# Antibody replacements against a 3-hydroxylacyl-ACP dehydratase

The target, a 3-hydroxylacyl-ACP dehydratase from Gammaproteobacteria: MLKHNEICNLIPHTGDMCLLDTVESWDAKKIVCLSNTHKKKNHPLRNSKGLPMLSLMEYGAQAMAVHGCLLADKEGLIMKEGYLAALRDIQITKGWLSDIESELKISAERIYAEKGNMIYTINVYARGKKLISGRATVISRFINRETIS

The starting antibody Fv: VH: EVQLQESGPSLVKPSQTLSLTCSVTGDSATKGKWSWIRKFPGNKLEYMGYIMRKGIVFYHPSLKSRISITRDTSKNQHYLQLSSVTTEDTATYYCANPSLAYWGEGTLVTVSA VL: DIVLTQSPATLSVTPGDSVSLSCRASQSISNELHWYQQKSHESPRLLIKYANKLLSGIPSRFSGSGSGTDFTLSINSVETEDFGMYFCQQGMSESPTFGGGTKLEIK

A model of the two together, with the target as the first chain:
């Protein structure tokens, strides 16, 4: 189980933009993360009306980034950069994320991977209720650590 | 070329702490990250643990109360400590890179009174 | 825990024979299965990654197949240097596990 500071050390997001609190579990295909950062009044994605539910896609993107770093590290690779290239089939519950009092559970499952092109299914829950779902395409570049100086 | 070499005592008494060093020479791309694996009598292999480039450590659940993996990246060394050993910890101990493509020669450690 | 069951435990053959070694996972591991060779008094040598991707420098007589739960390592025309232990290893879970091994020995 990875803690918040370990997660923030793996991804380029810093300070308050590092949105995940823990990695609950992960394997070669899937990662499950937990977070309560949506409750913070100084949340960087908050606007004057509150924290938009669409902010959950950034939680999903960070879960995917953590998963990619863990997998790359096990293979002796370094993730140099990654881009969220596409979002598909997004379904969002009405309302504001700032009104959700319970802990978020972020699930990202990789359903396709070929030469740095990856597709994930993202689902985010609070108290077992699905708040957002979608598919995300990520394009990543890796450096083989065993072949660089 | 990358070379890994385990070193440490070949005989340890029960209840003591087993301490091994893995020294890495050659390609600097393997710095800061290593795995430990052991092979029991009877050819059973057990993945013991792994340290990531960023210093995060993963331990096999059965060992996590007794195992410590640490490193000194300036010396290209990483260290295994296994406390409270019993005769069941007798094995050949290997260090390896994360992809498990490069393994050390292995060192037999016998736990005996 | 993902258990890998290798069969047979021992395979006695004559050089020139073709053989297949089985590895079965207790649950689906997709293509996250790797094969190793270990000869007497040597460290393990990685032969195949991701079920069927032969590493550079490994003879082409070695090949792998399978996905999900059932995997096979094949050696076409065994050579005398091929005798030893063969292990499968799953990379699906956070903590990898190994199969019990198959001993390939001369008849």
């Amino acid at each position: 189980m990875l803690k918040h500071n370990e997660i923030c050390n793996l991804i380029p997001h810093t300070g308050d933009m590092c949105l995940l609190d823990t990695v609950e579990s992960w394997d070669a295909k899937k990662i499950v993360c937990l977070s309560n950062t949506h409750k913070k009044k100084n949340h960087p994605l908050r606007n004057s009306k509150g924290l938009p539910m669409l902010s959950l896609m950034e939680y999903g993107a960070q879960a995917m980034a953590v998963h990619g770093c863990l997998l790359a590290d096990k293979e002796g690779l370094i993730m140099k950069e990654g881009y969220l290239a596409a979002l598909r089939d997004i379904q969002i519950t009405k309302g504001w994320l700032s009104d959700i009092e319970s802990e978020l559970k972020i699930s990202a499952e990789r359903i396709y991977a070929e030469k740095g092109n990856m597709i994930y299914t993202i689902n985010v829950y609070a108290r077992g209720k699905k708040l957002i779902s979608g598919r995300a395409t990520v394009i990543s570049r890796f450096i083989n650590r065993e072949t660089i100086s | 070329e990358v070379q890994l070499q385990e070193s440490g005592p070949s005989l340890v008494k029960p209840s003591q702490t087993l301490s091994l060093t893995c020294s890495v020479t050659g390609d600097s791309a393997t710095k800061g990250k290593w795995s430990w694996i052991r092979k029991f009598p009877g050819n059973k292999l057990e993945y013991m643990g792994y340290i990531m480039r960023k210093g995060i450590v993963f331990y096999h659940p059965s060992l996590k109360s007794r195992i410590s993996i640490t490193r000194d990246t300036s010396k290209n060394q990483h260290y295994l400590q296994l406390s409270s050993v019993t005769t069941e910890d007798t094995a050949t101990y290997y260090c390896a890179n994360p992809s498990l493509a490069y393994w050390g020669e292995g060192t037999l450690v016998t736990v005996s009174a | 825990d993902i258990v890998l069951t290798q069969s047979p435990a021992t395979l006695s053959v004559t050089p020139g024979d073709s053989v297949s070694l089985s590895c079965r996972a207790s649950q689906s591991i997709s293509n996250e299965l790797h094969w190793y060779q270990q000869k007497s008094h040597e460290s393990p040598r990685l032969l195949i990654k991701y079920a069927n991707k032969l590493l550079s420098g490994i003879p082409s007589r070695f090949s792998g197949s399978g996905s999900g739960t059932d995997f096979t390592l094949s050696i076409n025309s065994v050579e005398t240097e091929d005798f030893g232990m063969y292990f499968c290893q799953q990379g699906m879970s956070e903590s990898p596990t190994f199969g019990g091994g198959t001993k390939l020995e001369i008849k």

The site on the target combined a hydrophobic patch (L2, L10, W26, L70), the charged helical stretch D73, K74 and E75, a loop at A28 and K29, and the tail around R145 and E146. Numbering is sequential along each chain, and antibody residues are labelled heavy or light. All structures and binding effects here were computed, not measured.

## Trial 1. Light P96R

Light P96, in CDR-L3, only grazed target K74. With arginine there, predicted binding was essentially unchanged, and the starting design stayed. The arginine packed against K74, while heavy Y50 lost its hydrogen bonds to target D73, so gain and loss may have cancelled.

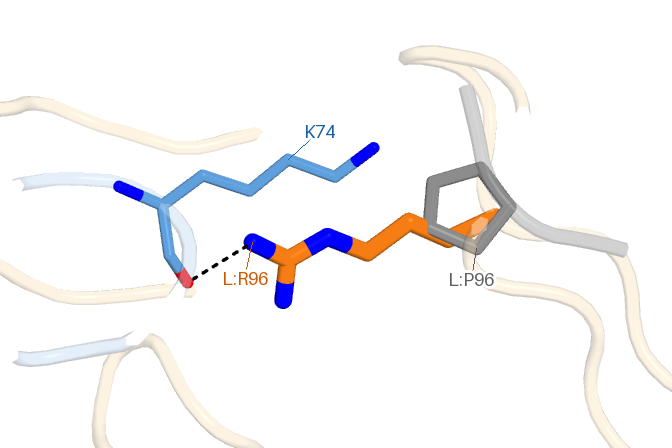
Light P96R beside target K74, with the old side chain gray, the new one orange and target residues blue. Each close-up shows one of several predicted models, with close polar atoms joined by dashes; the text follows the consensus of the predictions, so the two can differ.

## Trial 2. Heavy K54Y

Heavy K54, in CDR-H2, made marginal contact with target N9. The tyrosine variant ranked far worse and was dropped. It could not be placed reliably on the target, and the lysine's slight contact does not explain so large an effect.

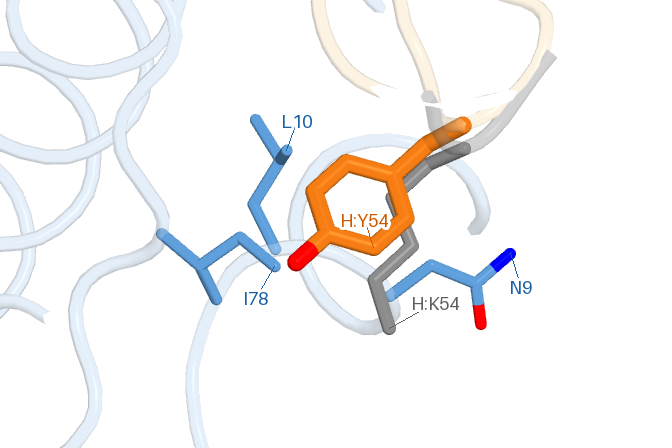
Heavy K54Y with target N9, L10 and I78.

## Trial 3. Heavy R53Y, I56N and S99G

In CDR-H2, heavy R53 lay against target I78, near the like charge of R145, and heavy I56 against E6 and L10. Heavy S99, in CDR-H3, touched target E75. The variant scored far below the start and was discarded. No dependable complex emerged. Polar asparagine may suit the leucine patch poorly, but the three effects could not be separated.

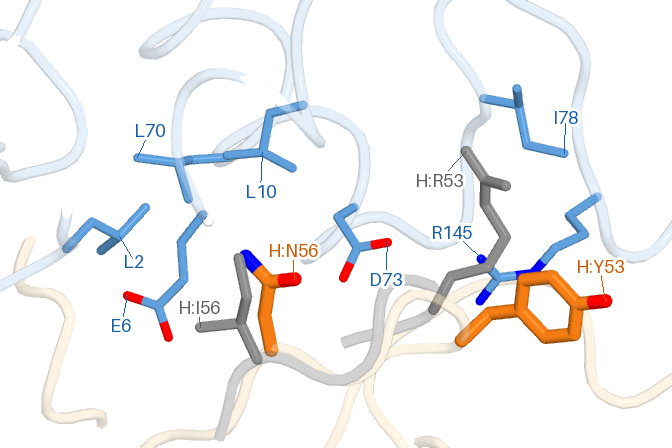
Heavy R53Y and I56N, laid onto the earlier pose, near target E6, L10, I78 and R145.

## Trial 4. Heavy K54R and light S93R

Heavy K54 skimmed target N9, and light S93, in CDR-L3, hydrogen-bonded through its backbone to target K74. Predicted binding was reduced, so neither replacement was kept. Heavy R54 bonded to the N9 backbone, but light R93 only brushed target D27. Heavy Y50 and R53 also lost their contacts with target D73 and I78, respectively, and the losses perhaps outweighed the gains.

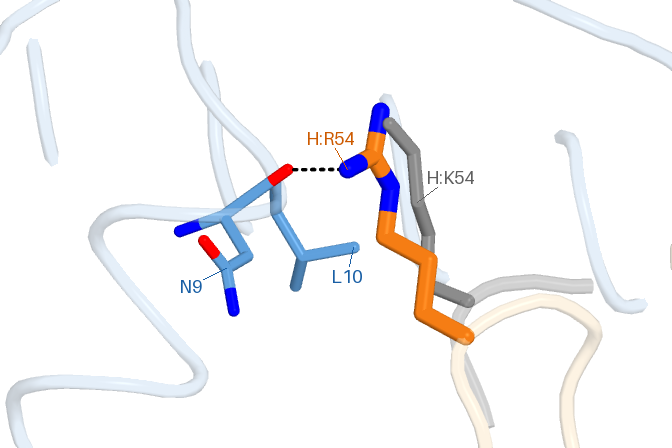
Heavy K54R with target N9 and L10.

## Trial 5. Heavy Y50K and M52H, light P96Y

Heavy Y50 hydrogen-bonded to target D73, heavy M52 nestled against L10, L70 and D73, and light P96 grazed K74. This combination ranked far worse and was set aside. Its position on the target was uncertain. Exchanging flexible, nonpolar methionine for histidine beside two leucines is one possible cause among the three.

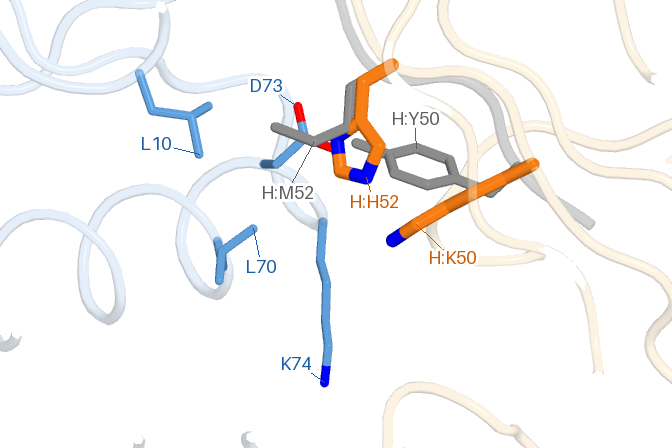
Heavy M52H and Y50K with target L10, L70, D73 and K74.

## Trial 6. Heavy D27Y and F58G

Heavy D27, in CDR-H1, scarcely reached target I148, while heavy F58, in CDR-H2, covered L2, W26 and L70. The pair scored below the start, which remained the best design so far. The tyrosine packed against target R145 and E146 and bonded to their backbones, but the glycine held no lasting contact. Uncovering the hydrophobic patch may have cost more than the tail offered.

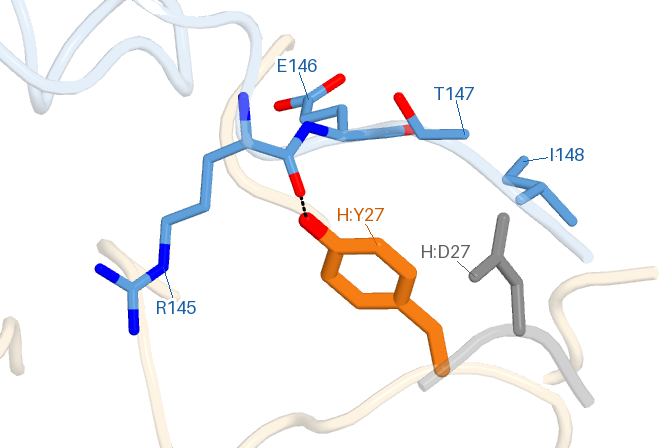
Heavy D27Y near target R145, E146 and I148, with the old binder laid onto the new pose.

## Trial 7. Heavy D27M and light E94I

Heavy D27 sat at the fringe by target I148. Light E94, in CDR-L3, rested on target W26 and made a backbone hydrogen bond to K74. Predicted binding was greatly reduced, and both replacements were dropped. No reliable pose was found. Light E94 had more contacts to lose, making it the likelier cause, though it was not tested alone.

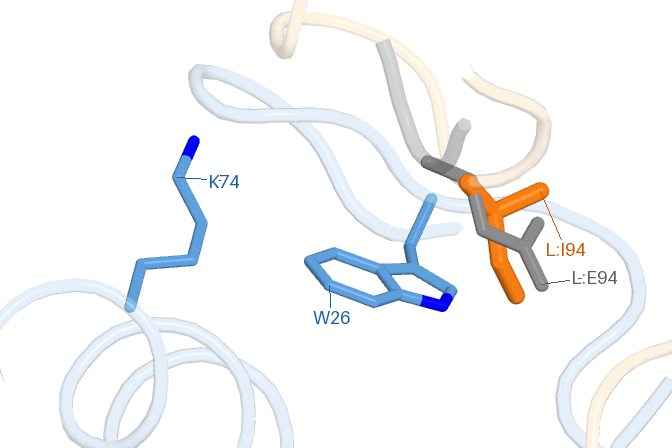
Light E94I with target W26 and K74.

## Trial 8. Heavy K33Q

Heavy K33, in CDR-H1, formed a salt bridge with target D73. Glutamine ranked better, and this became the best design so far. It touched D73 and K74 only lightly, but the heavy R53 backbone now bonded to D73 as heavy Y50 let go, and heavy S99 bonded to the K74 backbone. Removing a positive charge near target K74 may have let the loops settle more favorably.

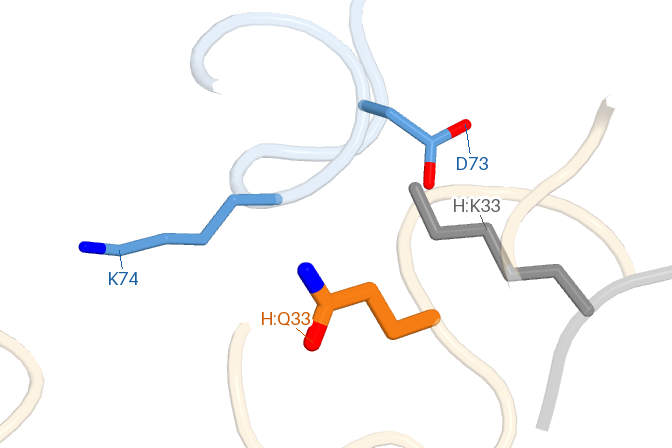
Heavy K33Q near target D73 and K74, with the old binder laid onto the new pose.

## Trial 9. Heavy K31R and light G91S

Heavy K31, in CDR-H1, lay against target R145, and light G91, in CDR-L3, bonded through its backbone to K74. Predicted binding improved, and both replacements were carried forward with heavy Q33. The arginine packed against target G76 and hydrogen-bonded to its backbone, while the serine kept the K74 bond. Trading a like-charged neighbor for a backbone partner plausibly helped, although neither replacement was isolated.

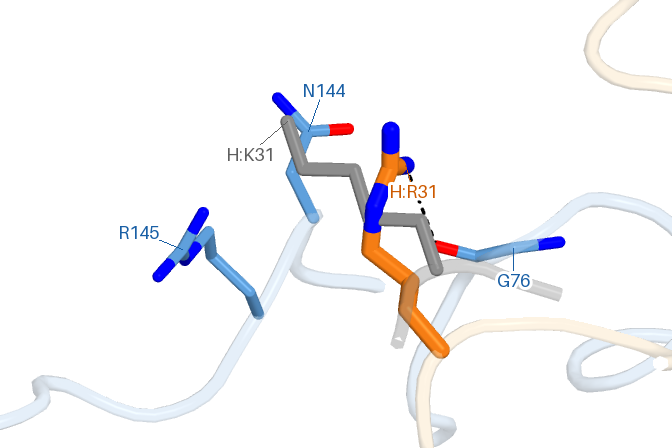
Heavy K31R with target G76, N144 and R145.

## Trial 10. Heavy S28A and R31Y, light Y50A

Heavy S28, in CDR-H1, grazed target I148, and heavy R31 held G76. Light Y50, in CDR-L2, packed against and hydrogen-bonded to target E75. The variant scored below the best design so far and was not kept. Heavy A28 brushed target E146, heavy Y31 lay against R145, and light A50 made no stable contact. Losing the bonds to both G76 and E75 probably contributed.

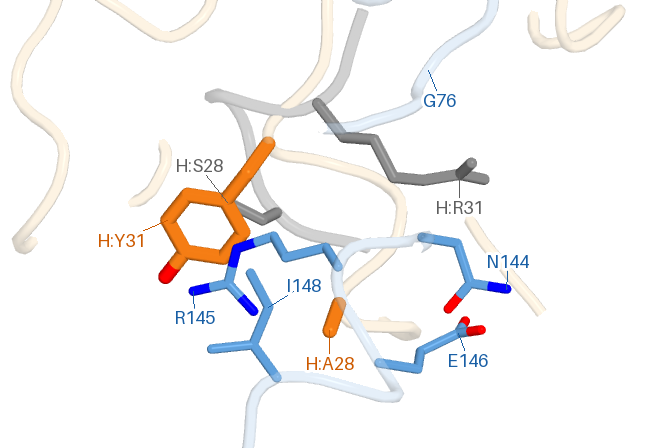
Heavy R31Y and S28A with target G76, R145, E146 and I148.

## Trial 11. Heavy K54T

By now heavy K54 rested against target L10. Threonine ranked worse, so lysine stayed. The L10 contact survived, although heavy R31 no longer packed against target G76. Since tyrosine and arginine had also appeared in poorer variants, lysine's slim, flexible chain may fit best, but the contacts give no clear reason.

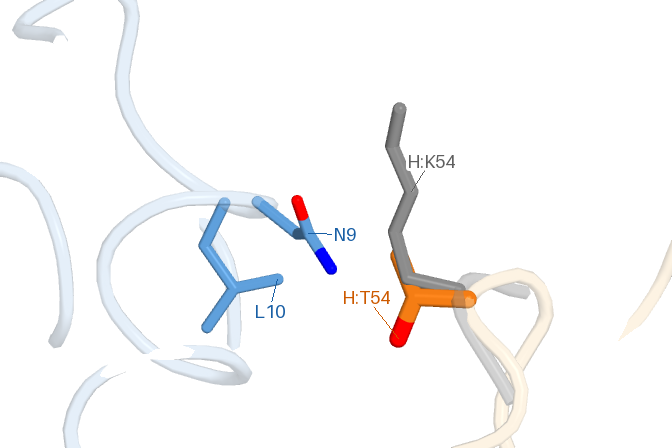
Heavy K54T with target N9 and L10.

## Trial 12. Heavy R53N and S99D

Heavy R53 now made salt bridges with target D73 and E146, a backbone bond to D73 and a packing contact with I78. Heavy S99 bonded to the target K74 backbone. Predicted binding fell sharply, and the pair was discarded. The antibody shifted, leaving both new residues with only glancing contacts. Asparagine lacks arginine's reach and charge, and aspartate may have been repelled by target E75.

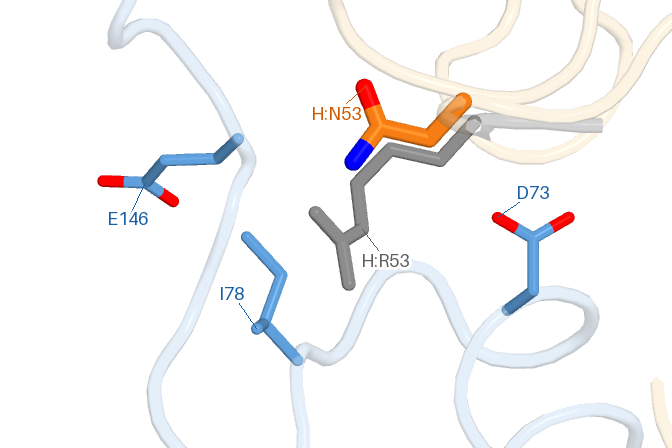
Heavy R53N with target D73, I78 and E146.

## Trial 13. Heavy S99G and light S93R

Heavy S99 bonded to the backbone of target K74, while light S93 now only skimmed D27. The variant ranked about level with the best design so far and was not adopted. The glycine gave up the hydrogen bond, light R93 gained a salt bridge with target D27, and heavy R53 lost its bridge to D73. These changes may have balanced out.

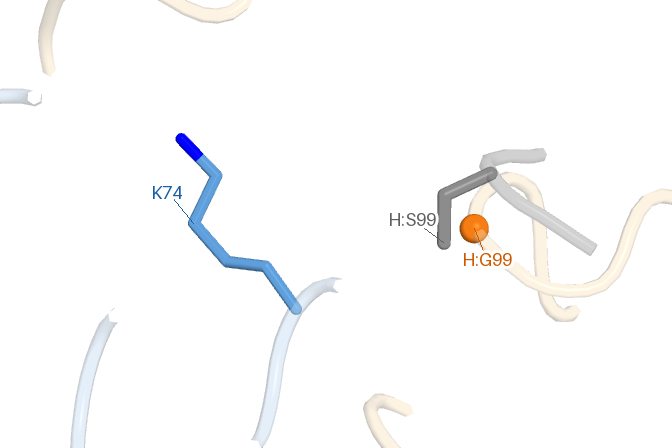
Heavy S99G beside target K74.

## Trial 14. Heavy R53G and I56V

Heavy R53 spanned target D73, I78 and E146, and heavy I56 covered L2, E6 and L10. The pair scored far below the best design so far and was dropped. Glycine retained only the backbone bond to D73, and the shorter valine no longer reached L10. Every variant lacking heavy R53 had fared much worse, which suggests its side chain matters, though it was never replaced alone.

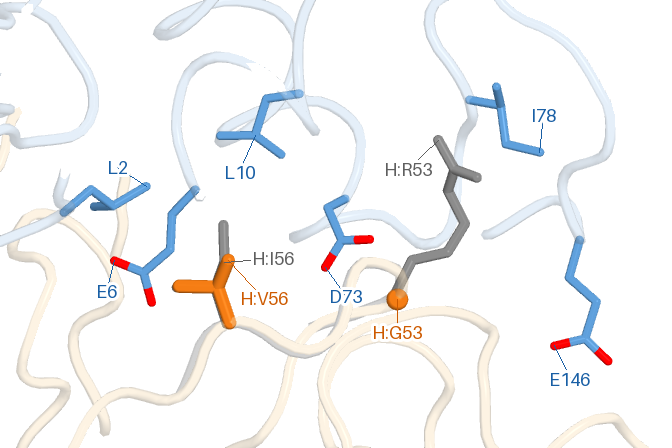
Heavy I56V and R53G with target L2, E6, L10, D73, I78 and E146.

## Trial 15. Heavy F58Y and S99G, light M92F

Heavy F58 touched target L2 and W26, and heavy S99 bonded to the K74 backbone. Light M92, in CDR-L3, lay along target D27 and K29, with a backbone-to-backbone bond to A28. Predicted binding improved, and all three replacements were kept. The phenylalanine preserved the methionine's contacts and also packed against A28. Heavy Y58 made no persistent contact, and heavy G99 only grazed target K74 and E75. Broader coverage by the aromatic ring is a plausible reason, but the credit cannot be divided.

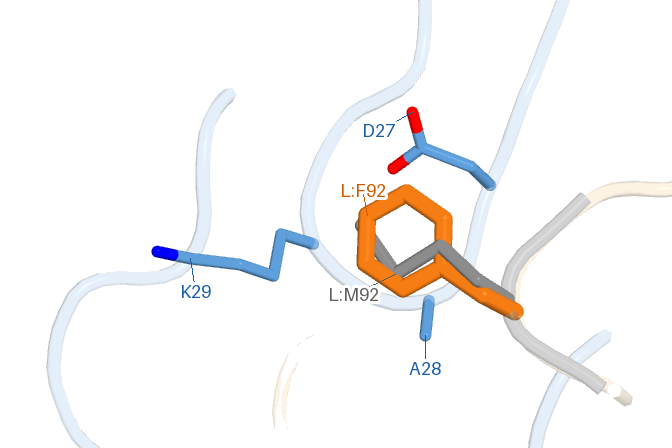
Light M92F with target D27, A28 and K29.

## What the target wants

The trial 15 design was the best overall, ranking far better than the start with a confidently predicted interface. It carried heavy K31R, K33Q, F58Y and S99G, and light G91S and M92F.

Its sequence: VH: EVQLQESGPSLVKPSQTLSLTCSVTGDSATRGQWSWIRKFPGNKLEYMGYIMRKGIVYYHPSLKSRISITRDTSKNQHYLQLSSVTTEDTATYYCANPGLAYWGEGTLVTVSA VL: DIVLTQSPATLSVTPGDSVSLSCRASQSISNELHWYQQKSHESPRLLIKYANKLLSGIPSRFSGSGSGTDFTLSINSVETEDFGMYFCQQSFSESPTFGGGTKLEIK

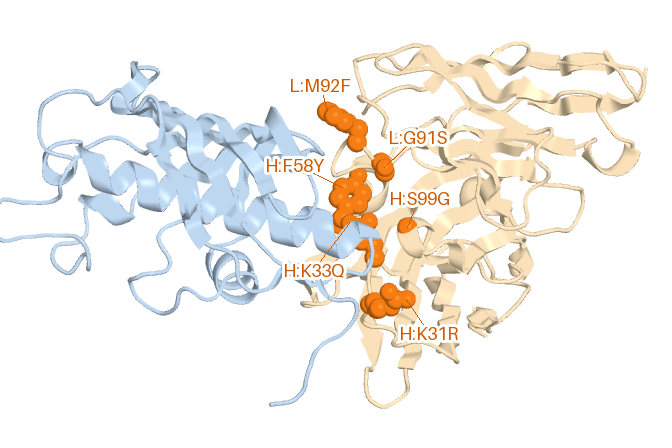
The final complex, with the target pale blue, the binder pale orange and side chains that differ from the start as orange spheres.

On the heavy chain, the predictions favor nonpolar M52 and I56 over the target's leucines, with K54 alongside. They favor long, positive side chains at R53, reaching target I78 and E146, and at R31, bonding to the G76 backbone. At heavy position 33, neutral glutamine beat lysine despite the lost salt bridge.

On the light chain, the predictions favor complementing the charged helix: E32 pairs with target K74, while K49 and the hydrogen-bonding Y50 hold E75. The S91 backbone also bonds to K74, aromatic F92 covers target D27 to K29, and polar E94 engages W26.

The predictions argue against replacing heavy K54 and, from combined replacements only, against losing heavy M52, R53 or I56, or light Y50 or E94. Added arginines at light 93 and 96 brought no net gain in the variants tried, so a new contact is best judged alongside what the neighboring loops lose.